Scientist: This site mixes greasy side chains with acidic ones, so a binder must cover hydrophobic surface without stranding the charges beside it. The target is the Na+-translocating membrane potential-generating system MpsC domain-containing protein from Pleurocapsales.

Target sequence: MNKKVIRTKEIENLLSQKIRDAYQDRLEHKLDKVSYKLFDHTLVVMLEGITTSPEKVLRNNDRIYLANQVREVIDNVMQSQIQEIIEEVFDIKVVDFLSDTTIDNNLTGAIAIFEFKPNSI

Starting nanobody: QVQLQESGGGLVQPGGSLRLSCAASGSLFSISLSGWYRQTPGNQRELVATILSGGSANYADSLKGRFTISRENAENTVYLQMNSLKPEDTAIYYCKYIILSRGGELNPYWGQGTQVTVSS

How do they meet?

Colleague: Every structure and outcome here is a model's prediction, not a measurement. Numbering runs sequentially along each chain, without an antibody scheme. Binder L33, I98 and L106 gather around target I11, while binder Y37 and K96 meet target E10 with a hydrogen bond and a salt bridge. In CDR1, S30 and S32 hydrogen-bond to the target backbone along V89, F90 and D91.

Scientist: Each trial puts substitutions into the running best nanobody. What does L33A+G103N do?

Colleague: It is predicted to bind far worse than the start. Binder L33 rests against target I11, and G103 grazes target D40. Alanine may leave a hollow in CDR1, but the variant has no reliable placement, so its contacts are unknown.

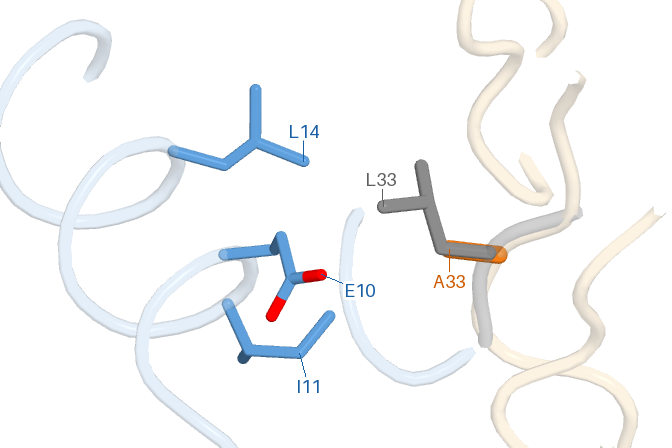
L33A is laid onto the earlier pose near target E10, I11 and L14, with the old side chain gray, the new orange and the target's residues blue. In every panel, a dashed line is a polar contact in that particular model; only those that persist from model to model count as bonds in the text.

Scientist: And S32T+I98F?

Colleague: The modelled interface deteriorates sharply, leaving no dependable pose. Threonine adds a methyl where binder S32 bonds to target V89's backbone, and phenylalanine enlarges the CDR3 side chain against target E10 and I11. Either could cause crowding.

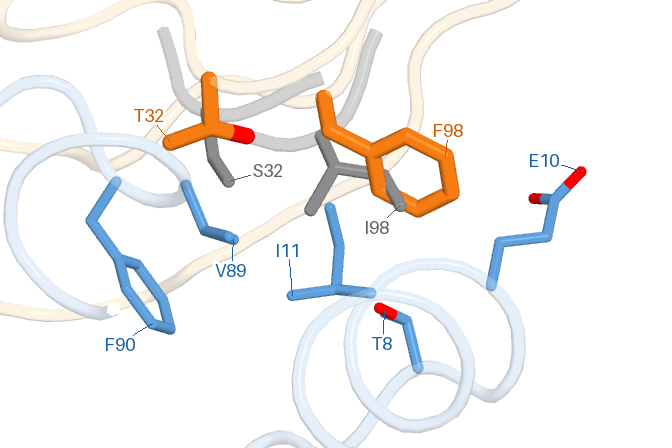
S32T+I98F is shown with target T8, E10, I11, V89 and F90.

Scientist: What about S32K+S56G?

Colleague: It is much less likely to bind, by the model, and cannot be placed with confidence. Lysine probably cannot reproduce serine's short reach to the target backbone. The loss of CDR2's S56, which only brushes target K18 and E88, may also contribute.

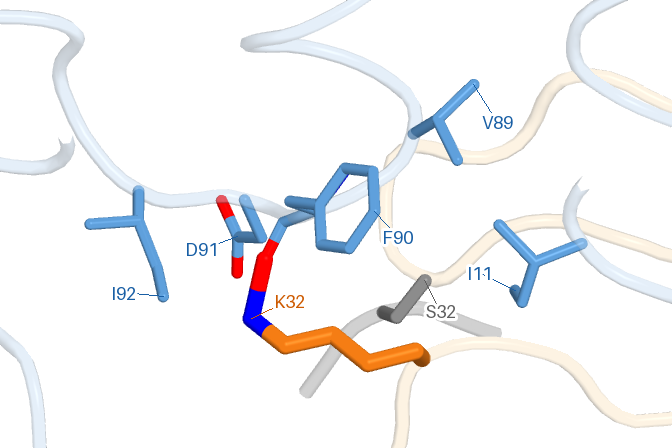
S32K is shown with target I11, V89, F90, D91 and I92.

Scientist: How does L33I+I98F fare?

Colleague: It is predicted to be strongly deleterious. Both original residues touch target I11, so moving one branch point and adding a ring might spoil their shared fit against the helix. No trustworthy pose is available to check that.

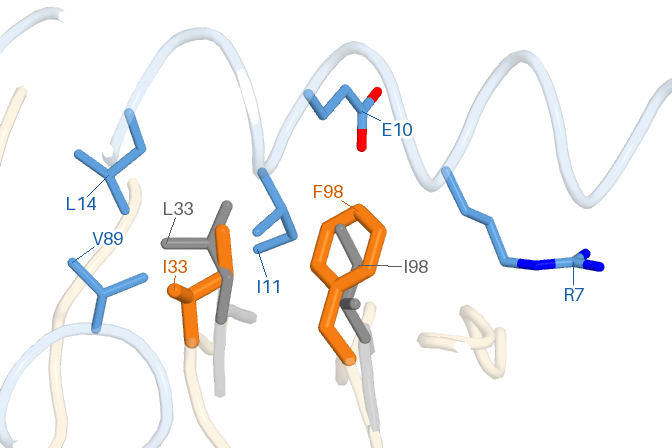
L33I+I98F is shown with target R7, E10, I11, L14 and V89.

Scientist: And L33M+S101L?

Colleague: Predicted binding is far worse, with the pose unresolved, so the start remains the running best. Flexible methionine may fit target I11 less well than leucine. Binder S101 has no stable contact to lose, though replacing it could reshape CDR3.

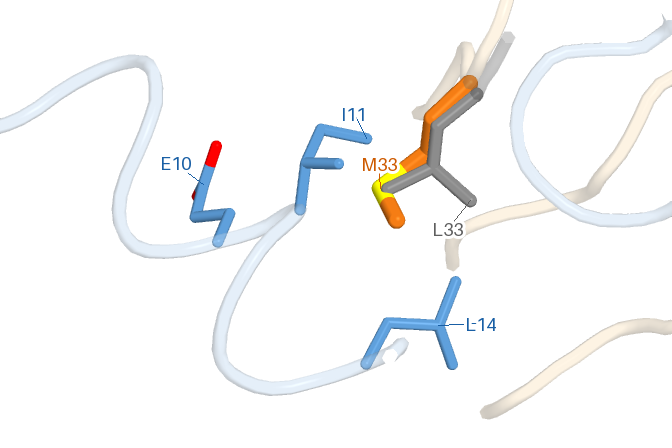
L33M is shown with target E10, I11 and L14.

Scientist: What happens with I98H+G104M?

Colleague: The modelled interface improves, and this becomes the running best. In CDR3, H98 keeps target E10 and I11 and adds T8; a polar ring plausibly suits that partly polar patch. Where G104 skimmed target L38 and D40, M104 lies against target D40, H41, I92 and F114, apparently filling space that glycine left open.

Elsewhere, binder S30 gains target I92 and binder L33 gains target E10 and L14, while binder L100 and L106 lose target F114 and L38, respectively. Neither substitution can be credited alone.

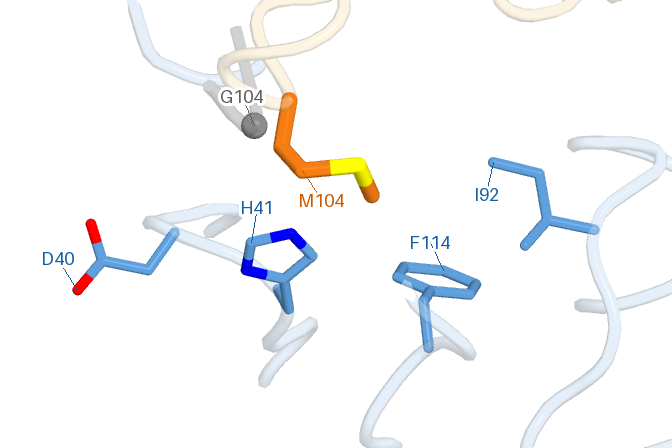
G104M is shown with target D40, H41, I92 and F114.

Scientist: On that background, S56N+L100M?

Colleague: It is predicted to bind better, and both are carried forward. Asparagine reaches farther than serine, and its amide hydrogen-bonds to target E88. Binder L100 touched target I92, whereas M100 also reaches target L38 and F90, suggesting that an unbranched chain settles better into this hydrophobic patch. Binder E105 now meets target V5, whose backbone hydrogen-bonds with that of binder L106.

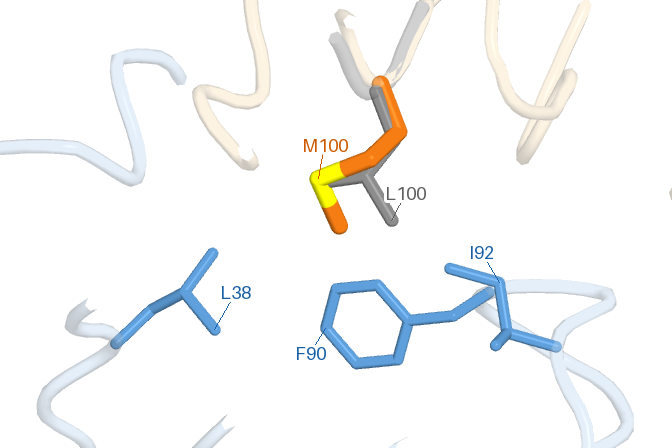
L100M is shown with target L38, F90 and I92.

Scientist: What does R102K+E105I give?

Colleague: A design far less likely to bind, by the model, with no settled pose. In the running best, CDR3's R102 leans on target N119 and its E105 on target V5. Lysine keeps the charge but loses arginine's flat end, and isoleucine removes an acid. These contacts do not explain so large a loss.

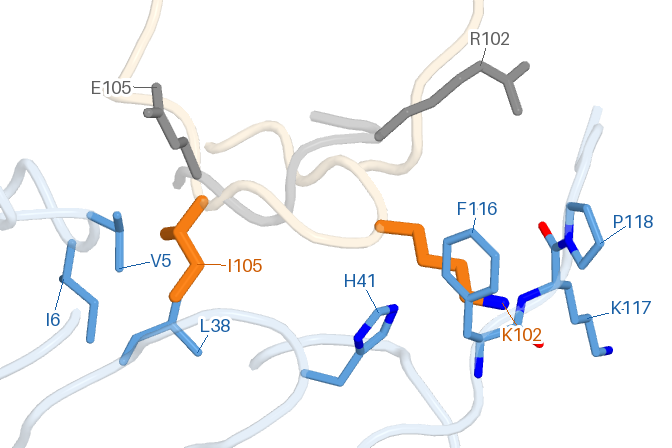
R102K+E105I is laid onto the earlier pose near target V5, I6, H41, K117 and P118.

Scientist: And L28W+S30G, in CDR1?

Colleague: It is predicted to bind worse. Binder L28 only grazed target S120, and tryptophan finds no lasting partner. Glycine gives up serine's hydrogen bond to target F90's backbone and its contact with target I92, and may loosen the loop. CDR3 also loses its contacts with target V5 and a hydrogen bond from H98 to target T8.

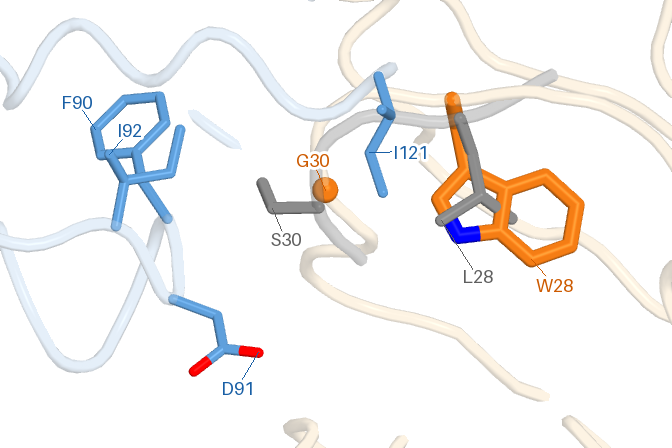
L28W+S30G is shown with target F90, D91, I92 and I121.

Scientist: How about F29R+R102F?

Colleague: The pair is predicted to be beneficial and joins the running best. Binder R29 keeps phenylalanine's contact with target I92, adds target K117 and hydrogen-bonds to target E115's backbone; arginine offers both a greasy stem and a donor tip. Binder F102 retains target N119 and adds P118, and aromatic rings often sit well against proline.

Binder S30 also gains packing against target D91. The target V5 contacts and T8 hydrogen bond disappear here too, so they seem dispensable.

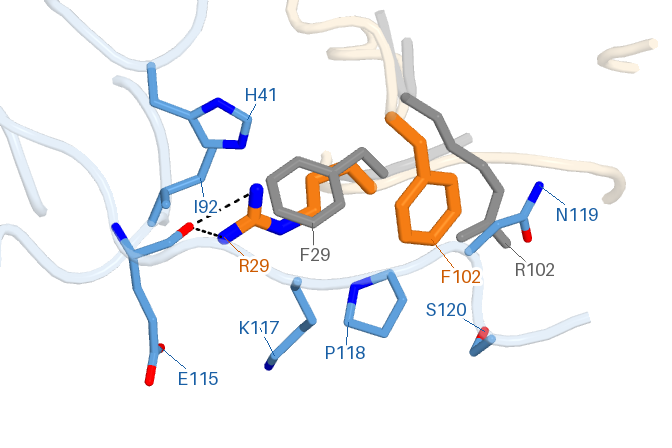
F29R+R102F is shown with target I92, E115, K117, P118 and N119.

Scientist: What follows from H98D+F102R?

Colleague: The modelled interface deteriorates severely, and no clear pose remains. Aspartate would put a negative charge where histidine meets target E10. Arginine removes the ring against target P118, but earlier designs tolerate it, making repulsion the likelier, though unproven, cause.

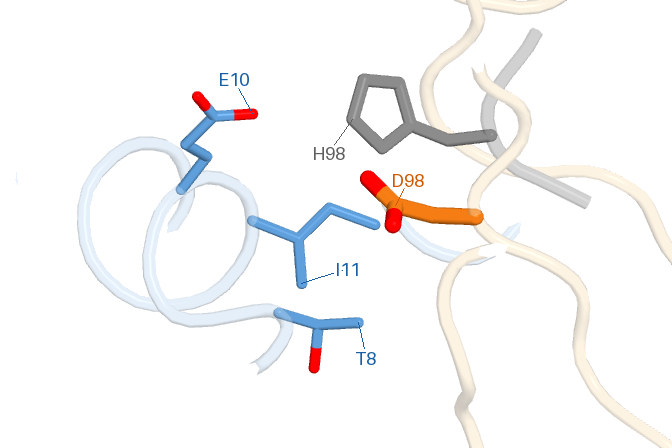
H98D is shown with target T8, E10 and I11.

Scientist: And L33I+F102H?

Colleague: It is predicted to bind far worse, without a credible placement. Binder L33 now spans target E10, I11 and L14, a fit that isoleucine's shape may not match. Histidine also offers target P118 a smaller, more polar ring.

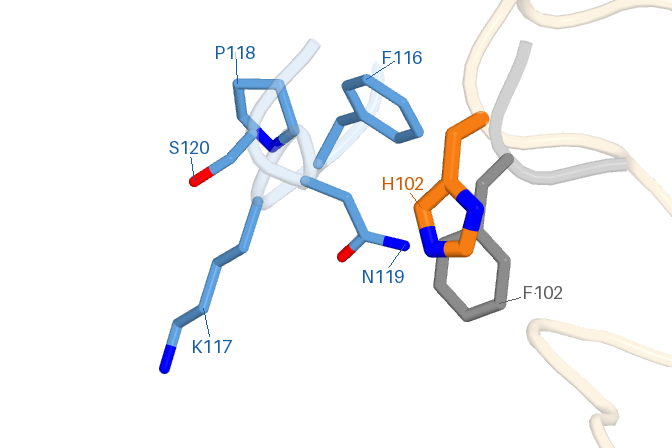
F102H is shown with target F116, K117, P118, N119 and S120.

Scientist: What about R29N+E105Y?

Colleague: The prediction is strongly deleterious, and the new contacts are uncertain. Asparagine is probably too short to bridge target I92 and E115 as arginine does. Tyrosine replaces an acid now lying against target K4, possibly removing a favorable attraction.

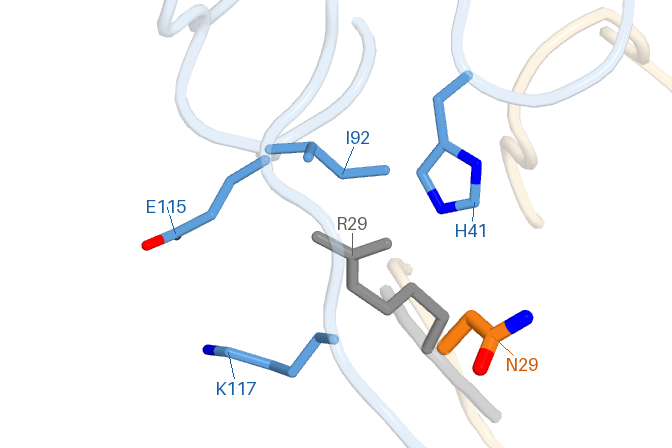
R29N is laid onto the earlier pose near target H41, I92, E115 and K117.

Scientist: How does N56E+F102L compare?

Colleague: It is predicted to be about neutral, so the running best stays. Binder E56 trades the hydrogen bond to target E88 for a salt bridge with target K18, while sitting near E88's like charge. Binder L102 lets go of target P118 and N119 and merely brushes K117. Gains and losses may cancel, or each may be small.

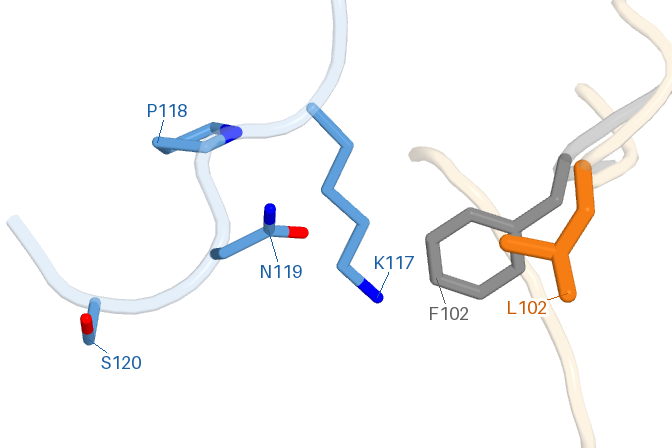
F102L is shown with target K117, P118, N119 and S120.

Scientist: And S30R+N107G?

Colleague: The model makes it much less likely to bind and finds no convincing pose. Arginine may not fit where binder S30 tucks against target F90, D91 and I92. Binder N107 hardly reaches target T8, but glycine could make CDR3 floppier.

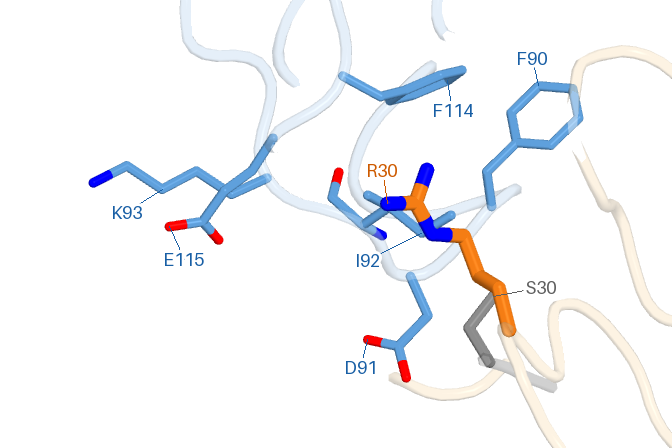
S30R is laid onto the earlier pose near target F90, D91, I92 and K93.

Scientist: Which design is best overall?

Colleague: The one carrying F29R+S56N+I98H+L100M+R102F+G104M. It is predicted to bind far better than the start, with moderate confidence in its interface.

Final sequence: QVQLQESGGGLVQPGGSLRLSCAASGSLRSISLSGWYRQTPGNQRELVATILSGGNANYADSLKGRFTISRENAENTVYLQMNSLKPEDTAIYYCKYHIMSFGMELNPYWGQGTQVTVSS

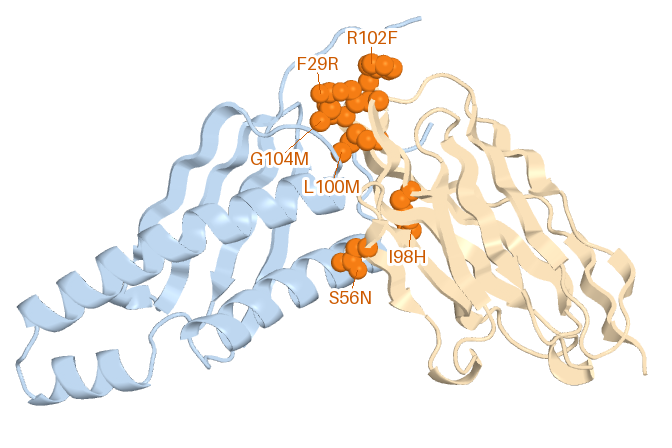
The final complex shows the target in pale blue and the binder in pale orange, with side chains that differ from the start as orange spheres.

Scientist: What does this target want from a binder?

Colleague: The substitutions come in pairs, so individual preferences are inferences. Against the target helix bearing E10 and I11, the predictions favor leucine at binder position 33 and histidine at 98, with Y37 and K96 satisfying the acid and L106 covering hydrophobic surface. They favor small serines at binder 30 and 32 for backbone hydrogen bonds, and flexible methionines at 100 and 104 near target F90 and F114. Around the edge, they favor a long donor at binder 29, a polar residue at 56 and phenylalanine at 102, although leucine there does about as well alongside E56.

They disfavor pairs that reshape binder L33, replace S30 or S32, put phenylalanine or aspartate at 98, or exchange E105 for a bulky uncharged residue.